Minibinder mutations against a Bacteroidota phosphoribulokinase/uridine kinase domain-containing protein

This site asks a binder to cover greasy side chains without stranding the charged groups that lie among them. The target, a phosphoribulokinase/uridine kinase domain-containing protein from a Bacteroidota bacterium, presents a strand beside a helix, with aliphatic, aromatic, acidic and basic residues close together. All structures and binding outcomes here are computed by a predictive model, not measured.

Target sequence: MIIGIGGVSRAGKTSLAKKIMEYFPGKKKVILHQDDYINAGFDIPQINNRIDWEVPESIDFPRLKYDFKWLSENVDIVILEGIFAFFDEEINKMYDKKIFVDIGYKDFINRKLMDKRWGYEPLWYIYHIWDNYQKHREDILKMDDIFINDENNPKTETQIKDFLLH

The starting binder, of 71 residues: MSEEEDAEEFISQLPPRLRRFAKKAVKKGYLNDAAEFIDVLVNDGGFGSATAVREYRKLMEFVEEKKRARQ

The two are predicted to dock like this:
């Protein structure tokens, strides 16, 4: 089974991936984190003298596709999670199940502000992340057979489990 | 001339931290279990998934090549 999990930075994609692993006891399972497949900084566009991590050019899709395909042939369950999980059409055709972790503006801002224990993302960049998420979200909501996850829904875990196991 | 002996040859050439955790995975019997081997590298070793997948893939390619060369 090949599972894709998309969503904005801090939406809870990694936490959801880890929880899903618990639904398949006895299966050989791997999480592939898209953020581990970054391009060299000189290949990534800049915005205001900062590397723009919010564009698809930040991701080494050729290497990601190779490893994703190899894993899909060598384990029972592969979960690919990332901001651009649904950007590449070849990868999209490989998914058996697609989940999008949707998050509201208030919750997003609060999570980004609370994660600043080290004090490091300027507010304009946080807004840039949100703006790119909204553009990407429009395309995702048009996709067939995608489960839209709302973390504020108390039935979310049961609904995801039913979606994956049916 | 076991797969584990071939694996030790490849692993001996890895950087020290990768070598430590790859040896741990082999000792646990995970050489032919991609999910468990990668889990040792990621969760015990703290390596990124890209690094763990790549190094395990290279290891298994080496082992398979050595195995075919003897047949």
């Amino acid at each position: 089974m090949i599972i894709g999990i998309g969503g904005v930075s801090r939406a809870g994609k990694t936490s959801l991936a880890k929880k899903i692993m618990e639904y398949f006891p006895g299966k050989k399972k791997v999480i592939l984190h898209q953020d581990d497949y970054i391009n060299a900084g000189f290949d990534i566009p800049q915005i205001n003298n900062r590397i723009d991590w919010e564009v698809p050019e930040s991701i080494d899709f050729p290497r990601l596709k190779y490893d994703f395909k190899w894993l899909s042939e060598n384990v029972d369950i592969v979960i690919l999670e990332g901001i651009f999980a649904f950007f590449d059409e070849e990868i999209n055709k490989m998914y058996d199940k697609k989940i999008f972790v949707d998050i509201g503006y208030k919750d997003f801002i609060n999570r980004k502000l609370m994660d600043k224990r080290w004090g490091y993302e300027p507010l304009w960049y946080i807004y840039h992340i949100w703006d790119n998420y909204q553009k990407h979200r429009e395309d995702i909501l048009k996709m067939d057979d995608i489960f839209i996850n709302d973390e504020n829904n108390p039935k979310t875990e049961t609904q995801i489990k039913d979606f994956l196991l049916h | 001339m076991s797969e584990e002996e071939d694996a030790e040859e490849f692993i001996s050439q890895l950087p020290p931290r990768l070598r430590r955790f790859a040896k741990k995975a082999v000792k646990k019997g995970y050489l032919n279990d991609a999910a468990e081997f990668i889990d040792v590298l990621v969760n015990d070793g703290g390596f990124g998934s890209a690094t763990a997948v790549r190094e395990y893939r290279k290891l298994m390619e080496f082992v398979e090549e050595k195995k075919r060369a003897r047949q």

The binder meets the target mainly through its third and fourth helices. Mutations always refer to the binder, and each trial is compared with the reference, the best design so far, beginning with the starting sequence.

Trial 1 is p.Ile38Trp/p.Ala50Met. Binder Ile38 rests on target Val30, and binder Ala50 on target Asp36 and Tyr37. Due to these mutations, the predicted interaction is undermined. The model cannot place the variant with confidence. Both side chains grow, so crowding is plausible, but either could be responsible.

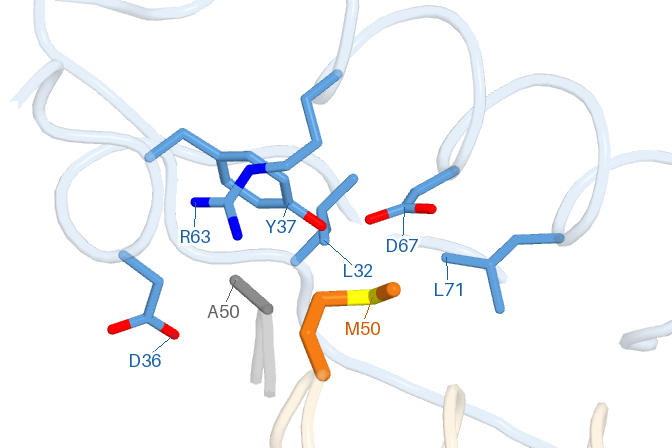
The p.Ala50Met mutation near target Asp36 and Tyr37, with the old side chain in gray, the new one in orange and target residues in blue. Only one of the repeated predictions is pictured each time, with dashes for its possible hydrogen bonds; some don't hold up in repeat predictions, and the text doesn't count them.

Trial 2 is p.Ala35Leu, in the third helix, where the alanine lies against target Lys28 and Lys29. As a variant of the reference, it is predicted to be a weaker binder. No reliable binding mode emerges, perhaps because there is little room between this helix and the target strand.

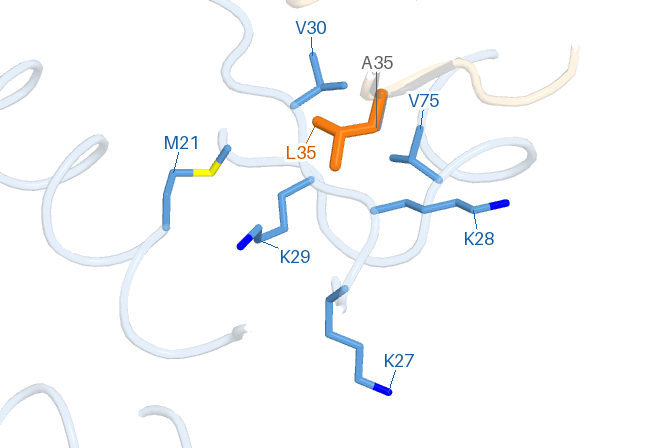
The p.Ala35Leu variant laid onto the earlier design's pose, near target Lys28, Lys29 and Val30.

Trial 3 is p.Gly48Ala/p.Tyr56Gln. Binder Gly48, in a loop, only grazes target Asp36, while binder Tyr56 leans on target Trp70. The pair appears, in the model, to impair binding. The complex is too uncertain to show new contacts. Glutamine may be a poor cover for the indole ring, though the loop change could also contribute.

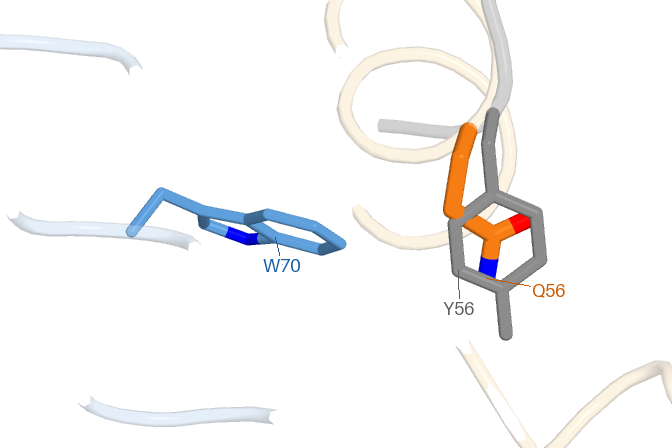
The p.Tyr56Gln mutation beside target Trp70.

Trial 4 is p.Met60Arg, at a fourth-helix position with no consistent target contact. Per the model, it probably enhances recognition of the target, and it becomes the reference. The arginine reaches target Trp70. Its long chain and flat, positive tip suit an electron-rich aromatic ring, which may explain the gain.

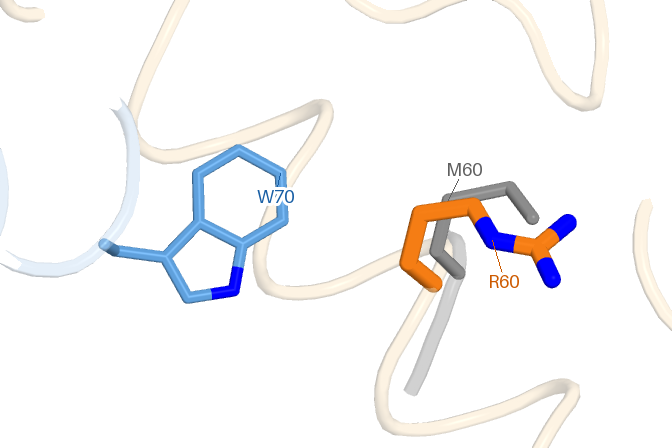
The p.Met60Arg mutation beside target Trp70.

Trial 5 is p.Ser49Gln. The serine, early in the fourth helix, touches target Leu32 and hydrogen-bonds to the backbone of target His33. Both its side chain and its backbone also bond to target Asp36. With glutamine in place, the target is predicted to be engaged worse than by the reference. Gln49 touches target Leu32 and Asp36 and bonds to the backbone of target Ile31, but the original hydrogen bonds are gone, and binder Ile38 leaves target Val30. The longer side chain seems to overshoot the serine's partners.

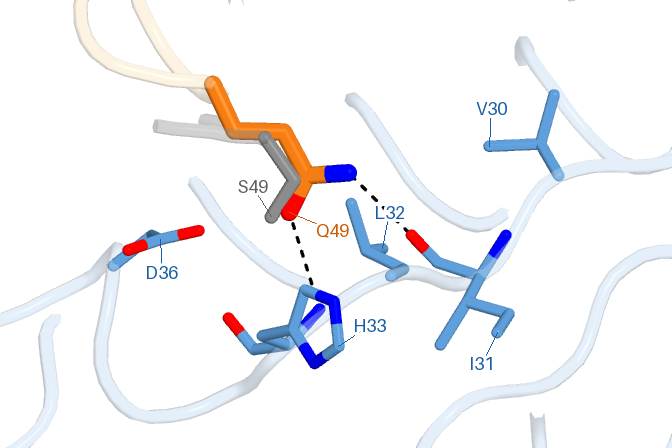
The p.Ser49Gln mutation among target Ile31, Leu32, His33 and Asp36.

Trial 6 is p.Arg54Glu/p.Arg57Tyr, both in the fourth helix. Binder Arg54 sits near the like charge of target Arg63. In the current reference, binder Arg57 lies on target Tyr66 and Trp70 and forms a salt bridge with target Asp67. Due to the pair, the modelled interaction is severely undermined. No dependable pose remains. Tyrosine cannot keep the salt bridge, but the two mutations cannot be judged separately here.

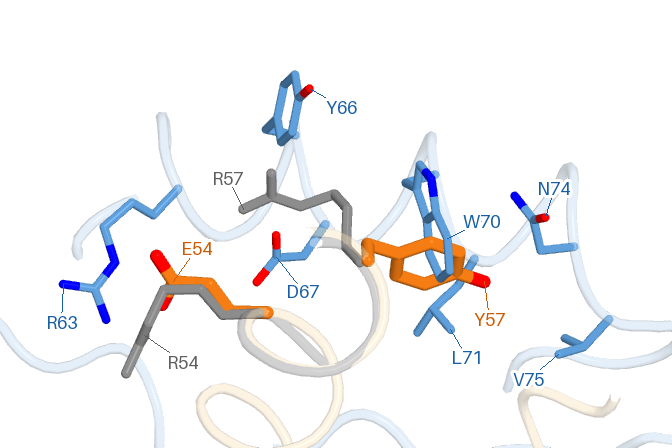
The p.Arg54Glu/p.Arg57Tyr variant laid onto the earlier design's pose, near target Arg63, Tyr66, Asp67 and Trp70.

Trial 7 is p.Ala34Pro/p.Arg57Lys. Binder Ala34, in the third helix, brushes target Asn74 and Val75, and binder Arg57 holds the aromatic contacts and salt bridge just described. This variant is expected to be a weaker binder than the reference. Pro34 meets target Trp70, and Lys57 keeps all the arginine's partners, so the contacts do not explain the loss. Proline may strain the helix, or lysine may cover the rings less well.

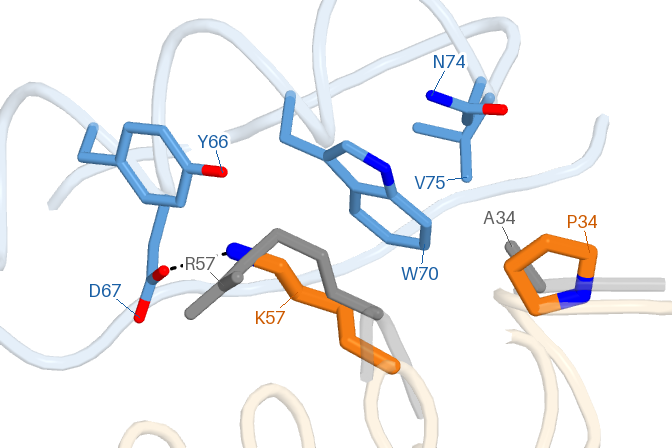
The p.Ala34Pro/p.Arg57Lys mutations near target Tyr66, Asp67, Trp70, Asn74 and Val75.

Trial 8 is p.Ser49Asn, returning to the serine that bonds to target His33 and Asp36. It appears to impair predicted binding greatly. The model settles on no clear placement. Since both asparagine and glutamine fall short, polarity alone seems insufficient: the position probably needs the size and geometry of a small hydroxyl side chain.

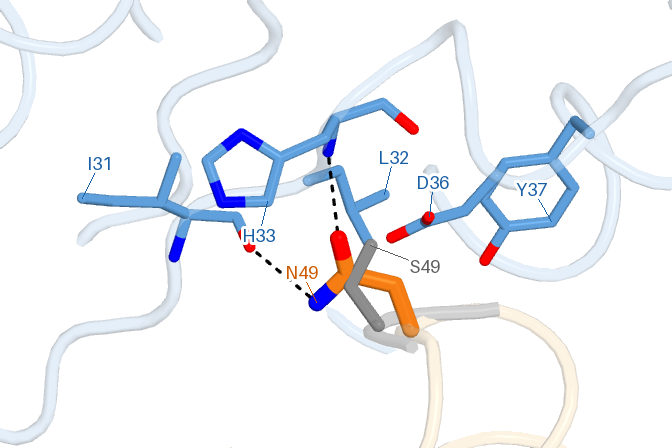
The p.Ser49Asn mutation near target Leu32, His33 and Asp36.

Trial 9 is p.Tyr56Met, replacing the fourth-helix ring that lies against target Trp70. Per the model, it probably enhances recognition, and it is carried forward alongside p.Met60Arg. Methionine touches the same tryptophan, so the partner is unchanged and the reason is uncertain. A flexible, nonpolar chain may fit the indole more closely than a rigid ring does.

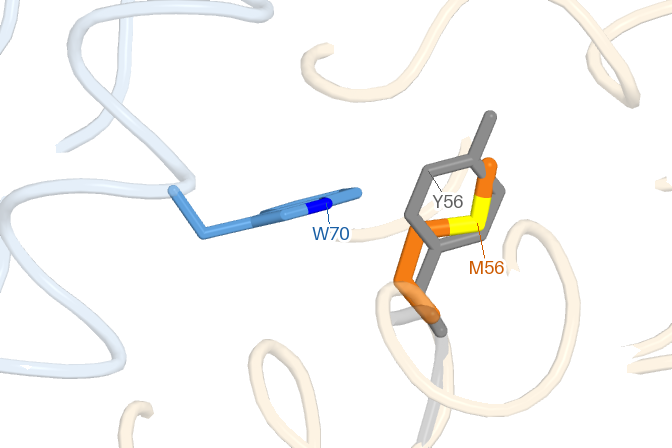
The p.Tyr56Met mutation beside target Trp70.

Trial 10 is p.Arg54Glu alone, reversing the charge that faces target Arg63. With it in place, the modelled target is engaged far worse than by the reference. Glu54 does form a salt bridge with target Arg63, but the binder shifts and its Ser49 loses contact with target Leu32. The new pair may come at the cost of fit elsewhere, and nearby target Asp67 may repel the carboxylate. This mutation could also account for the loss in trial 6.

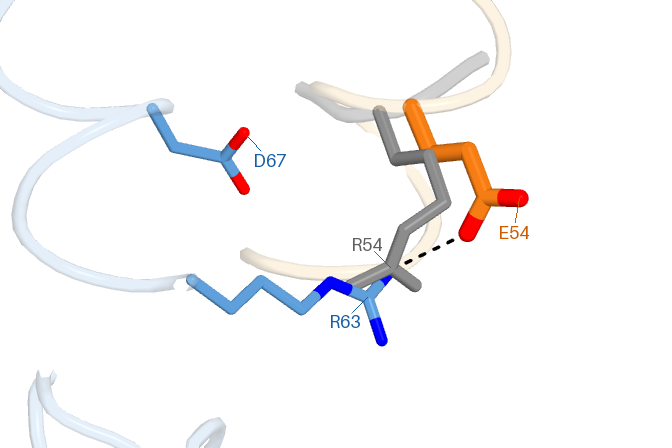
The p.Arg54Glu mutation near target Arg63 and Asp67.

Trial 11 is p.Arg54Val, which removes the positive charge beside target Arg63 without adding a negative one. Due to this mutation, the predicted interaction is badly undermined. The binder has no well-defined position on the target. Valine offers no hydrogen bonds to its charged neighbours and is a poor helix former, either of which might outweigh the relief from repulsion.

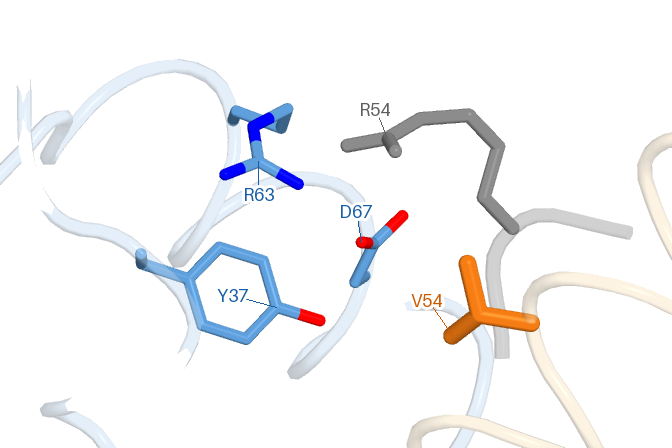
The p.Arg54Val mutation near target Tyr37, Arg63 and Asp67.

Trial 12 is p.Asp33Trp, in the loop before the third helix, where the aspartate rests against target Lys28. As a variant of the reference, it is predicted to be a much weaker binder. The model offers no trustworthy complex. A bulky ring may fit this edge poorly, and it gives up a negative charge that suits the lysine.

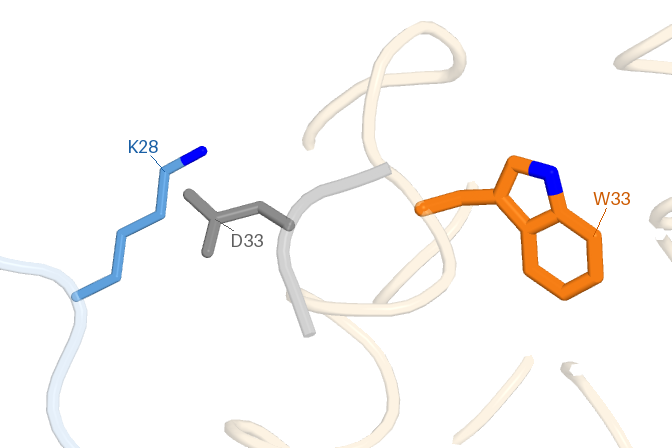
The p.Asp33Trp variant laid onto the earlier design's pose, beside target Lys28.

Trial 13 is p.Arg57His, at the arginine that spans target Tyr66, Trp70 and Asp67. In the prediction, it appears to impair binding sharply. Histidine still touches both rings, and binder Val53 gains contact with target Trp70, but the salt bridge disappears. A shorter, mostly neutral side chain probably cannot satisfy the aspartate. This fits the milder loss of the lysine variant, although that carries a second mutation.

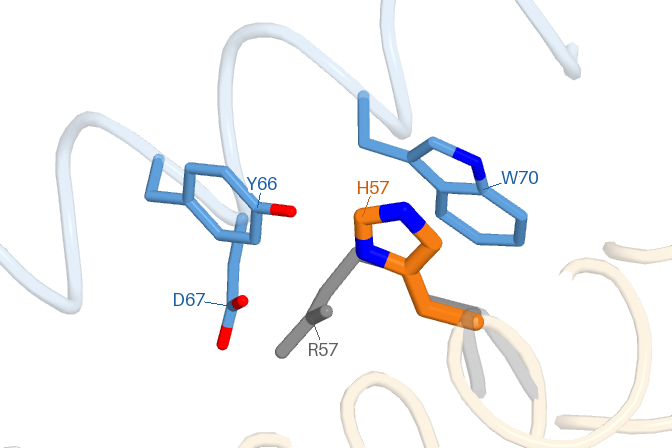
The p.Arg57His mutation near target Tyr66, Asp67 and Trp70.

Trial 14 is p.Val53Glu. The valine points from the fourth helix toward target Asp67 and Leu71. Per the model, the mutation probably impairs recognition severely. The binding mode becomes uncertain. Burying a carboxylate between a leucine and another acid would be expected to cost both lost hydration and charge repulsion.

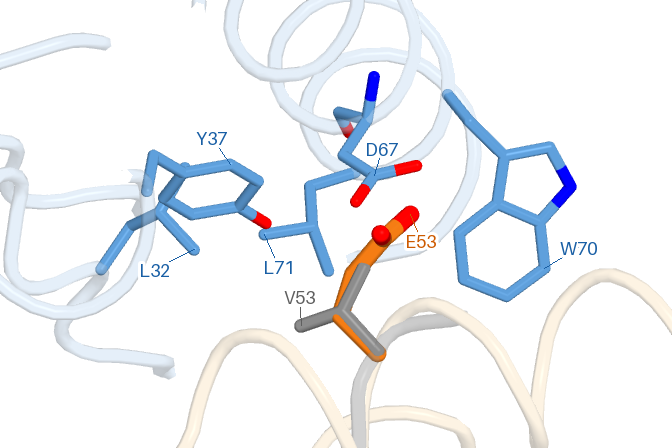
The p.Val53Glu variant laid onto the earlier design's pose, near target Leu32, Asp67 and Leu71.

Trial 15 is p.Arg60Glu, changing the arginine that lies on target Trp70. With glutamate in place, predicted engagement is far worse than for the reference. Glu60 hydrogen-bonds to the tryptophan but no longer lies against it. Together with trial 4, this suggests that covering the ring with a long cationic side chain is worth more than bonding to its edge.

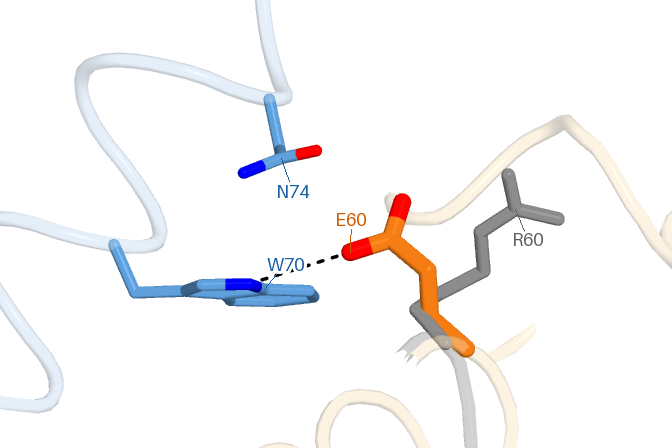
The p.Arg60Glu mutation near target Trp70 and Asn74.

Trial 16 is p.Ala34Leu. In the current reference, this alanine touches target Trp70. Due to the mutation, the computed interaction is heavily undermined. Leucine contacts target Trp70, Asn74 and Val75, and binder Val53 also reaches the tryptophan. However, binder Met56 and Arg60 both lose that ring, and binder Asp33 parts from target Lys28. The extra bulk seems to displace more useful contacts than it makes.

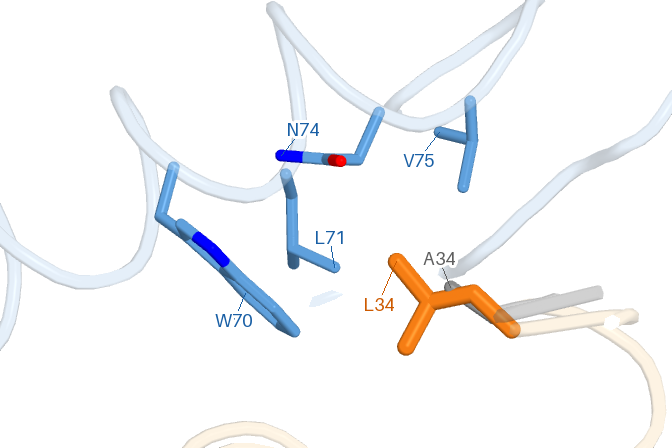
The p.Ala34Leu mutation near target Trp70, Asn74 and Val75.

Trial 17 is p.Gly48Ser/p.Arg54Ser. Binder Gly48 hardly reaches target Asp36, and binder Arg54 still faces target Arg63. The variant is predicted to be a much stronger binder, and it becomes the reference. Ser48 sits against target Asp36, Ser54 hydrogen-bonds to target Arg63 and Asp67, and binder Val53 gains target Leu32. A small hydroxyl at 54 can both donate and accept, so it may suit these opposite charges as arginine, glutamate and valine do not. Neither serine is tested alone, so the credit belongs to the pair.

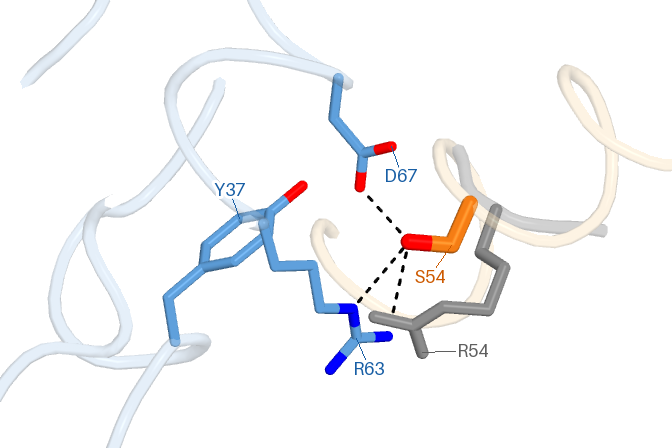
The p.Arg54Ser mutation near target Tyr37, Arg63 and Asp67.

Trial 18 is p.Ile38Thr/p.Val53Leu. Binder Ile38 covers target Val30, and binder Val53 now nestles among target Leu32, Asp67 and Leu71. The pair appears to impair modelled binding greatly. No convincing pose is found. Threonine may weaken a nonpolar contact, leucine may overfill a snug space, or both.

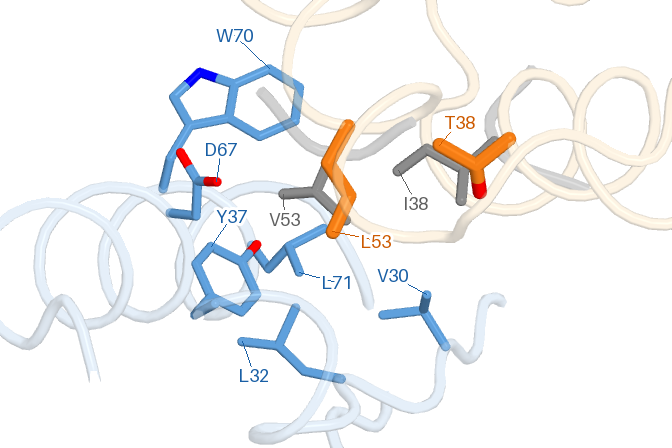
The p.Ile38Thr/p.Val53Leu mutations near target Val30, Leu32, Asp67 and Leu71.

The best design overall is that of trial 17, carrying p.Gly48Ser/p.Arg54Ser/p.Tyr56Met/p.Met60Arg. It is predicted to bind far better than the start, with a confidently modelled interface in which binder Glu61 also hydrogen-bonds to target Tyr66.

Final sequence: MSEEEDAEEFISQLPPRLRRFAKKAVKKGYLNDAAEFIDVLVNDGGFSSATAVSEMRKLREFVEEKKRARQ

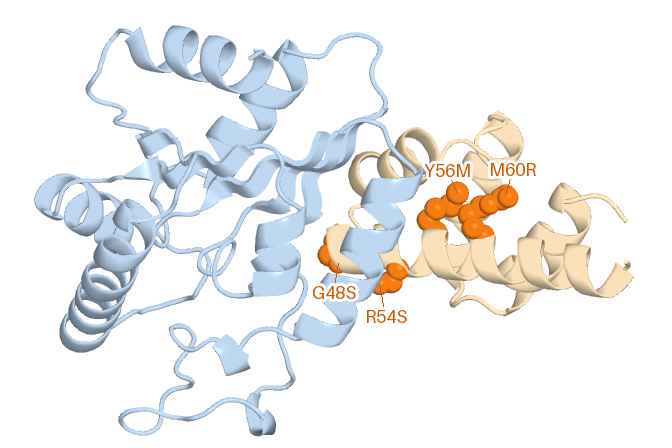
The whole final complex, with the target in pale blue, the binder in pale orange and side chains that differ from the start as orange spheres.

The predictions favor an interface carried by the binder's fourth helix. Ser49 supplies short hydrogen bonds to target His33 and Asp36, and Val53 a compact nonpolar side chain against target Leu32 and Leu71. Around target Trp70, they favor flexible methionine at 56 and arginine at 57 and 60, with Arg57 also pairing with target Asp67. Serines at 48 and 54 are favored as a pair, the latter bridging target Arg63 and Asp67. Elsewhere they favor keeping binder Asp33 and small alanines at 34 and 35. Binder Ile38 and Ala50 are also retained, though tested only in double mutants.

The predictions disfavor added bulk at binder positions 33 to 35, amides at 49, glutamate at 53, 54 or 60, valine at 54 and histidine at 57. They also argue against any new salt bridge or hydrogen bond that disturbs the contacts around target Leu32, Asp36 and Trp70.